# A minibinder against a putative NAD(P)H nitroreductase

The target is a putative NAD(P)H nitroreductase from Bacillaceae.

Target sequence: MIATKSIVDVIRERTSVKTGYIDKEVSQELILSLLENAVWAPTHGVREPWRFIFVSGERKEAFIETILQCHPVNNHENVRSKFDNVPAFLVVVMNEDPRQKVWEEDFAATSCMLQNLQLLAWNQDLGMVWKTPNHIYDPKFRHALGVEGGEKIVGVLNIGYFDKEIVAKKARKRVKPAEIMSAF

Starting minibinder: MKEIIKKMFEEARKNEFRAIELAYIYKKFPDLDEKVYIDRFKNNYGFDASPYEEEFREFLKLLLEEVEKNE

Here is the predicted structure of the unmutated complex.
């Protein structure tokens, strides 16, 4: 039996899950199945400028260590506490074209793909948050992940199943589109 | 360091993440015509480096070195 959520409900209800992850494995197979649909975002020239690095299970400790290398030792315990309870990560990497218009098109396409992914995950009760911490620019972090010149880490998604009672459904108001649209 | 290169660094510091991106792009494509990078720098910072092509090439090299420097 298929439970039906409307696309409108998913868009309005999806929220970034920063805490409240439960101890349940997130498989690479599940993430790949979501990505198979997420990559149908519009992309100029069908360039598909993205690639992915999935982190879970036994690889998680090594991943956290690469983050710690970007921080002073006296902050390691605090930094580690932000990641220990996260079941999985997806590092999203984008090709960088030196022509700025192409770069902007590719970043927009990658952002559309990431929003598709977050909506697809939410529809299956899988939480995500798209993080852009300063260390995604750090050469130590980039080198550890095999990210080379001409590539950008667009972000790191924290991924996990979550306790719905802990994750508050607190919607911020949006400016009504009628207030910011004009007719040409 | 030439005064104009110092000014280029002053501009870059106004948005450090754009400068890091420029450095990493330059790392992959160091032999492209400087016009591509000059246009990007002008778009990002409003600074027209076209009169200073040789100095701008040196700036890009120094910028990449700074970005990759261990702390």
């Amino acid at each position: 039996m298929i439970a039906t959520k409307s696309i409108v409900d998913v868009i309005r209800e999806r929220t970034s899950v920063k805490t409240g992850y439960i101890d349940k494995e997130v498989s690479q197979e599940l993430i790949l199945s979501l990505l198979e649909n997420a990559v149908w975002a519009p992309t100029h020239g069908v360039r598909e400028p993205w690639r992915f690095i999935f982190v879970s299970g036994e690889r998680k400790e090594a991943f956290i260590e690469t983050i710690l290398q970007c921080h002073p030792v006296n902050n390691h315990e605090n930094v580690r506490s932000k990641f220990d309870n996260v079941p999985a990560f997806l590092v999203v990497v984008m090709n960088e074209d030196p022509r700025q218009k192409v770069w902007e098109e590719d970043f927009a396409a990658t952002s559309c793909m990431l929003q598709n992914l977050q909506l697809l995950a939410w529809n299956q009760d899988l939480g995500m948050v798209w993080k852009t911490p300063n260390h995604i620019y750090d050469p130590k972090f980039r080198h550890a992940l095999g990210v080379e010149g001409g590539e950008k880490i667009v972000g790191v998604l924290n991924i996990g199943y979550f306790d719905k009672e802990i994750v508050a459904k607190k919607a911020r108001k949006r400016v009504k589109p009628a207030e910011i649209m004009s007719a040409f | 360091m030439k005064e104009i290169i110092k000014k280029m660094f002053e501009e870059a510091r106004k948005n450090e993440f754009r400068a890091i991106e420029l450095a990493y792009i330059y790392k992959k494509f160091p032999d492209l015509d400087e016009k591509v990078y000059i246009d990007r720098f002008k778009n990002n910072y409003g600074f027209d480096a076209s009169p200073y092509e040789e100095e701008f090439r040196e700036f890009l090299k120094l910028l990449l070195e700074e970005v990759e420097k261990n702390e």

All structures here, and all judgments of whether a mutation raises, lowers or preserves binding, are computed rather than measured.

## Helix 2 and its neighbours

In our computational screen, the binder mutations M8F, I25L and N43F together are predicted to weaken binding greatly. In the starting binder, I25 on helix 2 rests against target E96 and P98, N43 on helix 3 hydrogen-bonds to target Q100, and M8 on helix 1 has no steady contact. The mutant cannot be placed reliably on the target, and no single mutation can be blamed. The starting sequence remains the working design.

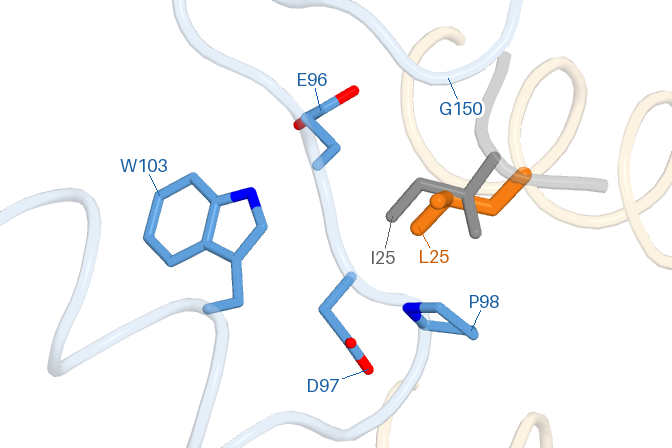
Binder mutation I25L, with the old side chain in gray, the new one in orange, and target residues including E96, P98 and W103 in blue. These views use one predicted model apiece and draw its polar contacts as dashes; some don't hold up in repeat predictions, and the text doesn't count them.

Here I25R alone sharply lowers predicted binding. A compact hydrophobic group against target E96 and P98 becomes a long, charged one, and no dependable bound arrangement emerges. Although arginine could in principle pair with the glutamate, close nonpolar fit appears to matter more.

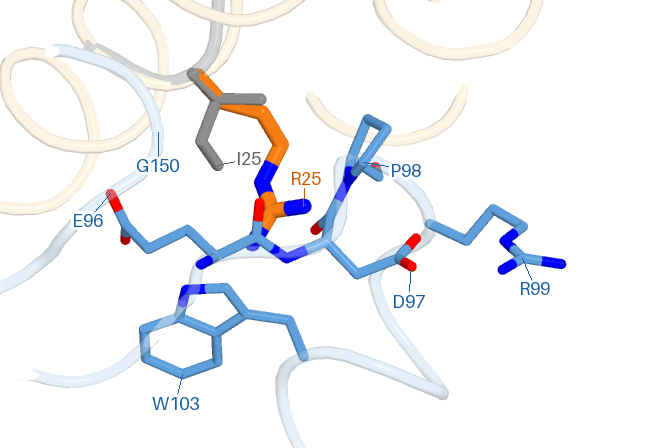
I25R, laid onto the earlier design's pose, beside target E96, P98 and W103.

The combination of M8F, I25V and F29Y, compared with the working design, is predicted to reduce affinity severely. Binder I25 and the loop residue F29 both lie against target P98, so this mutant alters two contacts with one proline, besides changing helix 1. Its position on the target is uncertain, and all three mutations are dropped.

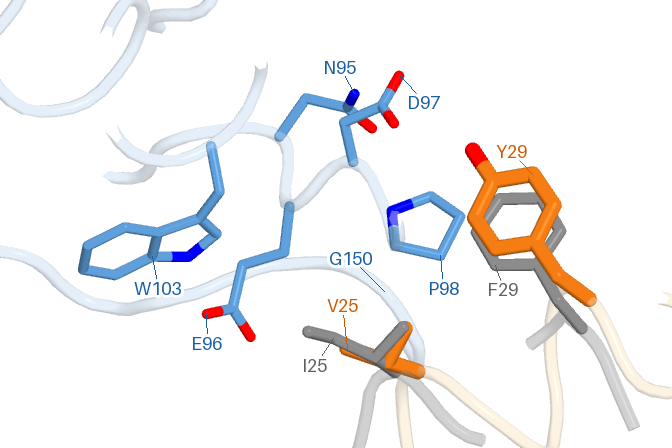
I25V and F29Y near target E96, D97 and P98.

## Helix 4 and the central helices

What N70L does in the model is boost binding. On binder helix 4, the asparagine only grazes target K140, whereas the leucine settles against target P139, whose ring plausibly suits a nonpolar partner. Elsewhere, binder Y24 and Y37 gain contacts with target G149 and P98 respectively, and binder R40 gains a hydrogen bond to the backbone of target D97. Binder N43 and N44 lose their hydrogen bonds to target Q100. This mutant becomes the working design.

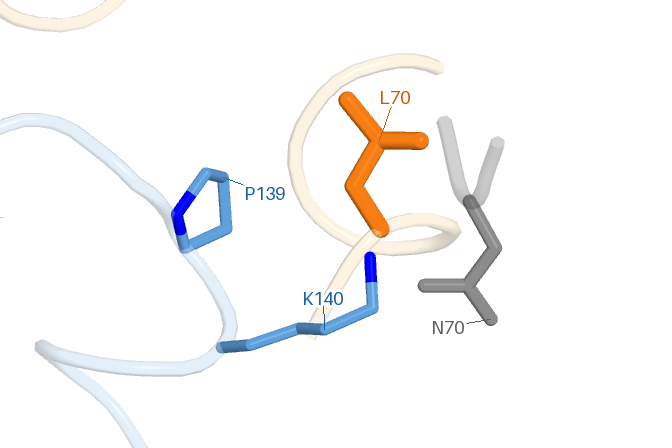
N70L beside target P139 and K140.

The I25Y mutant is expected to form a far weaker complex than the working design. The isoleucine's contacts with target E96 and P98 give way to an unresolved binding arrangement. A rigid aromatic ring with a polar tip probably fits this space poorly, and isoleucine stays.

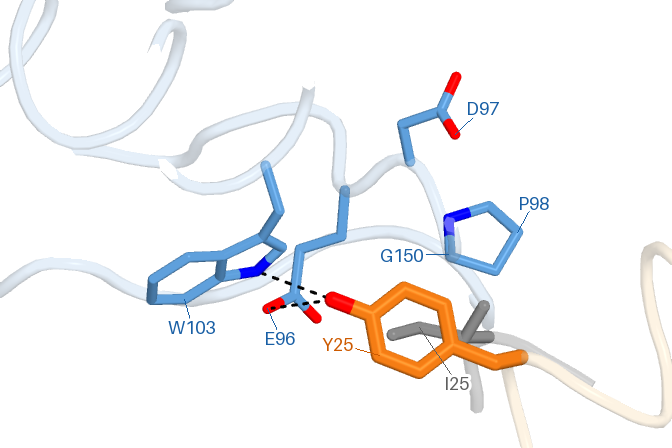
I25Y among target E96, P98 and W103.

In the screen, F17L, K27T and R40Y together are predicted to weaken binding greatly. On binder helix 2, F17 lies against target N134 and Y137, while K27 just brushes target G149. On binder helix 3, R40 hydrogen-bonds to target Q100 and the backbone of D97 and P98, and leans on target W103. The mutant has no reliable placement and is set aside. Losing the arginine's network is a plausible cause, though the other mutations may contribute.

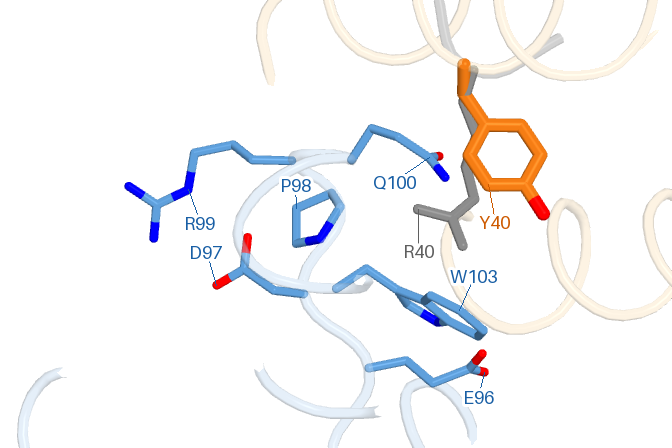
R40Y facing target D97, P98, Q100 and W103.

Here R40W on its own lowers predicted binding. The tryptophan merely skims target P98 and Q100, keeping neither the hydrogen bonds nor the contact with target W103. Arginine carries several hydrogen-bond donors on a flexible stalk, which likely lets it reach backbone carbonyls that an aromatic side chain cannot. The binder keeps R40.

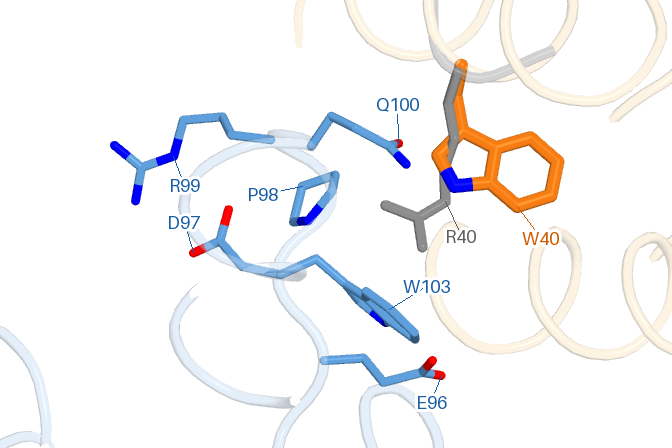
R40W with target D97, P98, Q100 and W103.

V36F, compared with the working design, is predicted to reduce affinity markedly. The valine on binder helix 3 sits against target P98, but the phenylalanine meets target R99 instead. The larger ring may be unable to occupy the valine's place beside the proline. A new hydrogen bond from binder K28 to target N95 does not make up the loss, and valine is retained.

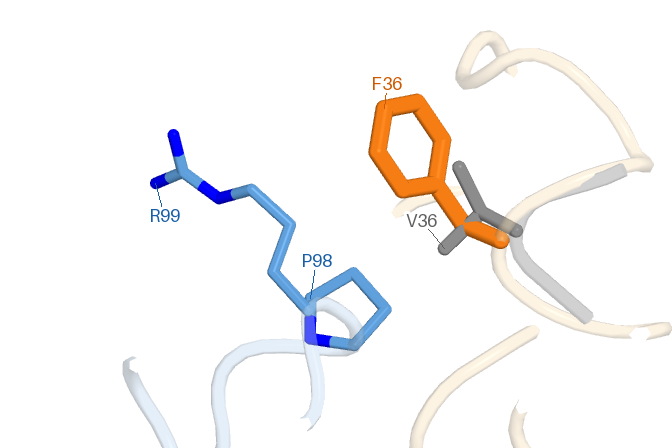
V36F next to target P98 and R99.

## The C-terminal end and target P139

What E34V, V67I and E71V do together is boost predicted binding. Binder position 34, on helix 3, has no steady target contact in either form, and position 67, on helix 4, stays at the very edge of target P139. The binder's terminal residue 71 contacts target P139 and H143 before and after. Valine may suit that patch better than a charged glutamate, but the contacts do not explain the gain, and binder R40 even loses its bond to target D97. All three mutations enter the working design.

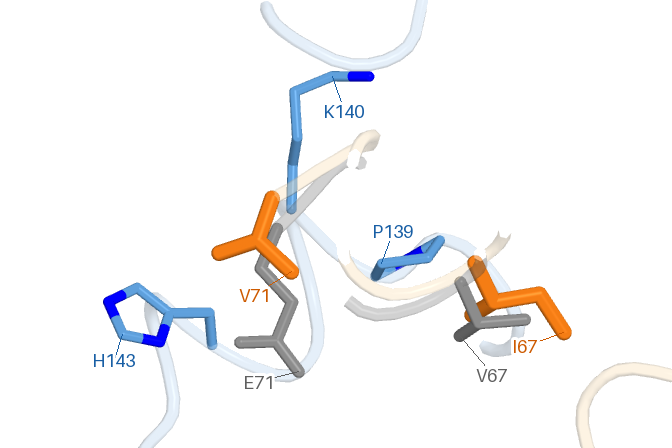
E71V and V67I near target P139, K140 and H143.

The I67V mutant is modelled as binding about as tightly as the working design. Either side chain makes only glancing contact with target P139. This reversal suggests that the preceding gain comes from E34V, E71V or both. The working design keeps I67.

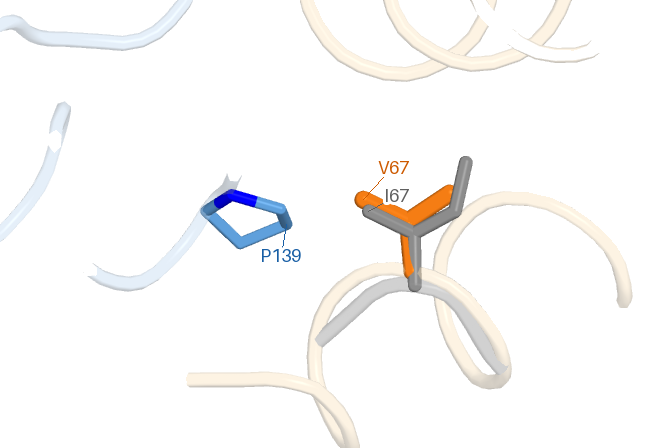
I67V beside target P139.

## Around target P98 and G150

In the screen, I25W is predicted to weaken binding greatly. The largest aromatic side chain replaces the isoleucine lying against target E96 and P98, and no convincing complex results. As with tyrosine and arginine, the space seems unable to take the extra bulk, so the mutation is dropped.

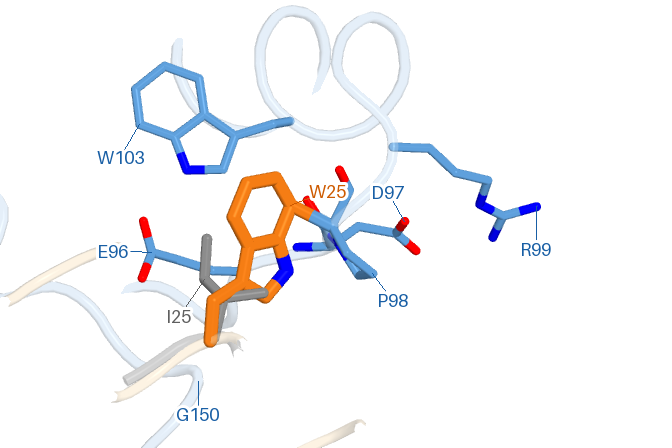
I25W amid target E96, P98 and W103.

Here Y24K, I25Q and F29S together sharply lower predicted binding. Binder Y24 normally lies against target R142 and G149 and shares a backbone hydrogen bond with target G150, while binder I25 and F29 flank target P98. Making all three side chains nonaromatic and polar presumably removes much of the packing surface, though their effects cannot be separated. The mutant finds no dependable position and is discarded.

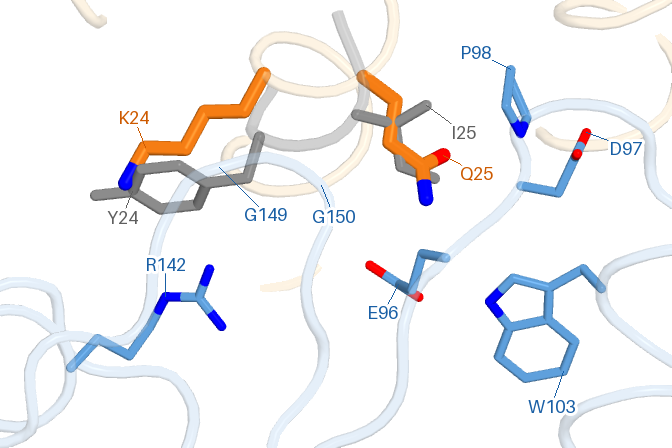
I25Q and Y24K with target E96, P98, R142 and G150.

I25V alone, compared with the working design, is predicted to reduce affinity. Valine still reaches target E96 and P98, but with one carbon fewer it probably fills the space less well. Binder R40 also rearranges, exchanging its backbone hydrogen bond at target P98 for one at D97 and a salt bridge with target E96. The loss is milder than with the bulky replacements, yet isoleucine stays.

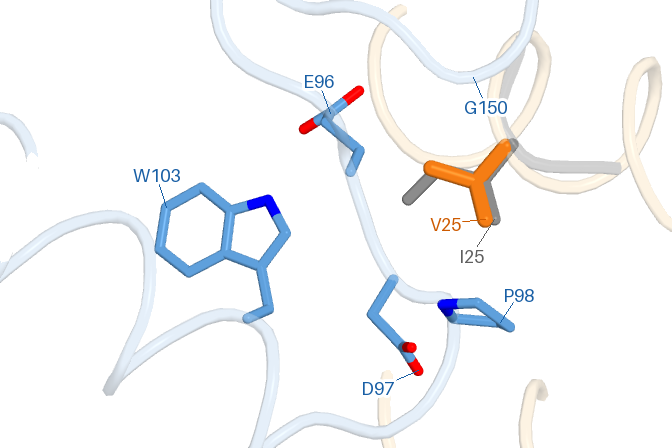
I25V near target E96, D97 and P98.

What D39E does, basically, is leave predicted binding as it is. Neither residue at this position on binder helix 3 makes steady contact with the target, and the negative charge is conserved, so there is little to disturb. The binder keeps D39.

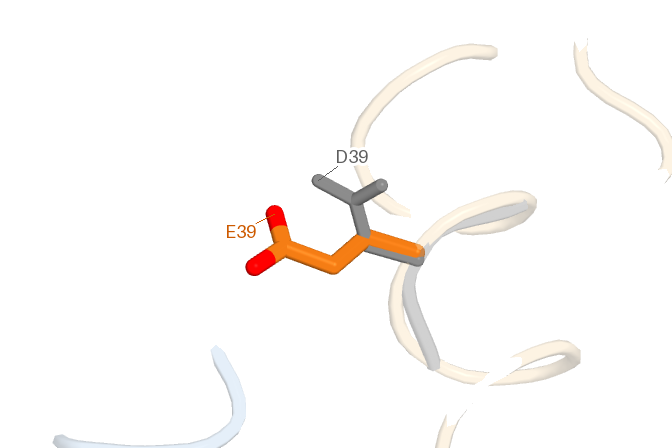
D39E, with no target residue close enough to be drawn.

The F29Y mutant is expected to bind about as tightly as the working design. Both rings rest on target P98, and the added hydroxyl appears to be tolerated. This hints that F29Y is not the main problem in its earlier combination with M8F and I25V, although the surrounding sequence differs. Phenylalanine is retained.

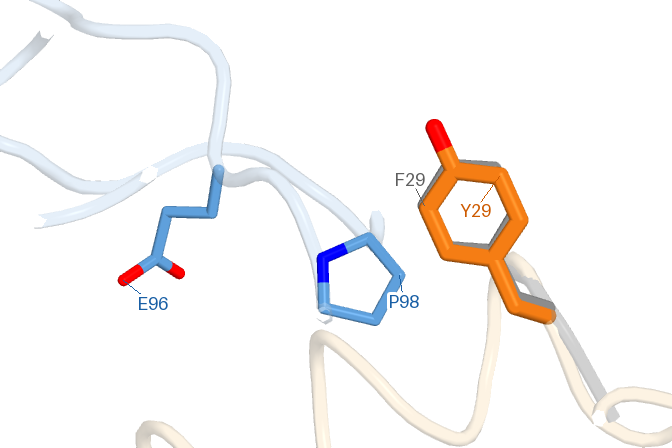
F29Y alongside target E96 and P98.

In the screen, Y37V is predicted to weaken binding greatly. The tyrosine on binder helix 3 touches target P98 only lightly, yet the mutant cannot be placed with confidence. So small a contact does not explain the loss; the ring may instead support the binder's own fold. Tyrosine stays.

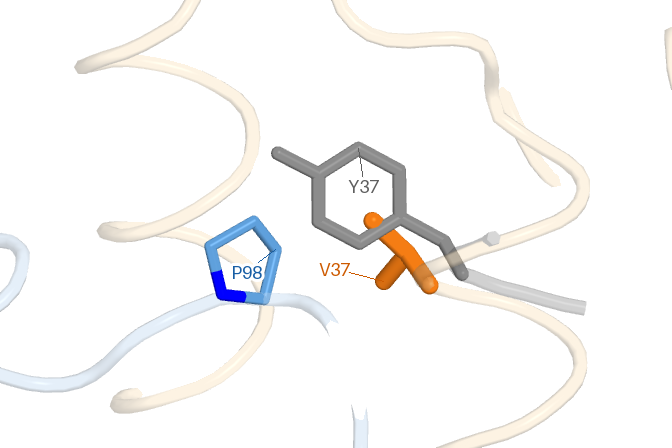
Y37V near target P98.

Here L32T raises predicted binding. Both side chains in this binder loop contact target P98, and with threonine, binder R40 regains its hydrogen bond to the backbone of target D97. The smaller residue may let the binder settle more favorably around the proline. L32T joins the working design.

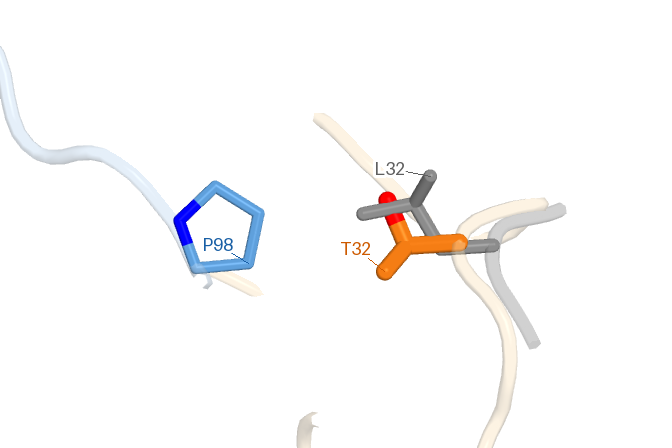
L32T beside target P98.

Y24Q, compared with the working design, is predicted to reduce affinity severely. Glutamine keeps the contact with target R142 and the backbone hydrogen bond with target G150, but loses target G149. Binder E21 also comes against the like-charged target E96. A broad aromatic face seems to supply packing that a slender polar chain cannot, and tyrosine is kept.

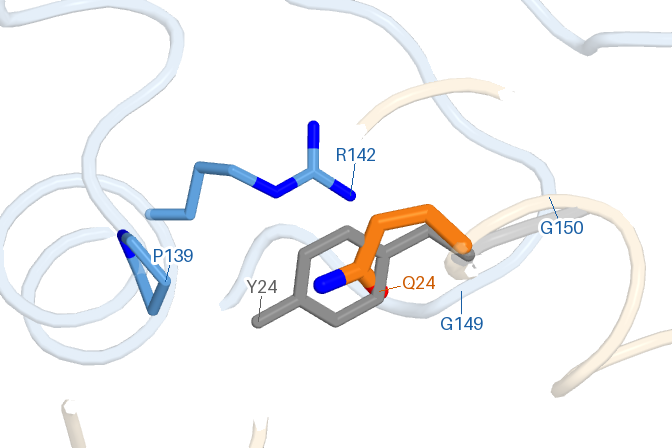
Y24Q with target R142, G149 and G150.

## The interface as a whole

The best design carries L32T, E34V, V67I, N70L and E71V. It is predicted to bind far better than the starting binder, and its interface is modelled with confidence.

Final sequence: MKEIIKKMFEEARKNEFRAIELAYIYKKFPDTDVKVYIDRFKNNYGFDASPYEEEFREFLKLLLEEIEKLV

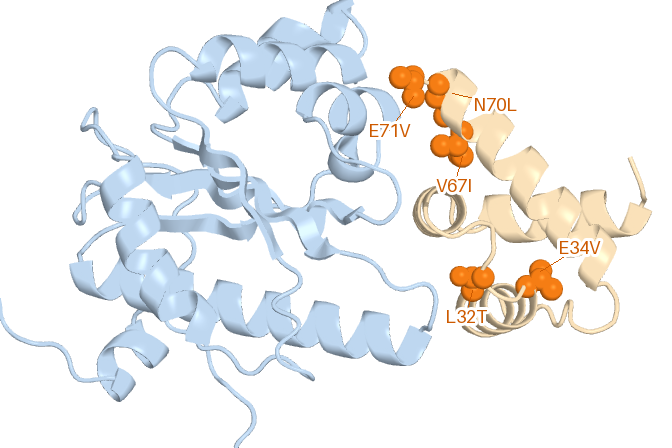
The whole final complex, with the target in pale blue, the binder in pale orange and the side chains that differ from the start as orange spheres.

The predictions favor a binder that surrounds target P98 with closely fitted side chains: isoleucine at 25, phenylalanine or tyrosine at 29, threonine over leucine at 32, valine at 36 and tyrosine at 37. They also favor arginine at binder 40, bonding to the backbone of target D97 and P98, and tyrosine at binder 24, against target R142 and G149. Near target P139 they prefer leucine to asparagine at binder 70, while valine at 71 is supported only as part of a combination. Binder F17 on target N134 and Y137, and the salt bridge from binder E21 to target K152, persist in the final model, but neither is tested alone.

The changes to avoid, by these predictions, are bulkier, charged or smaller replacements at binder 25, phenylalanine at 36, an aromatic residue at 40, and loss of the ring at 24 or 37.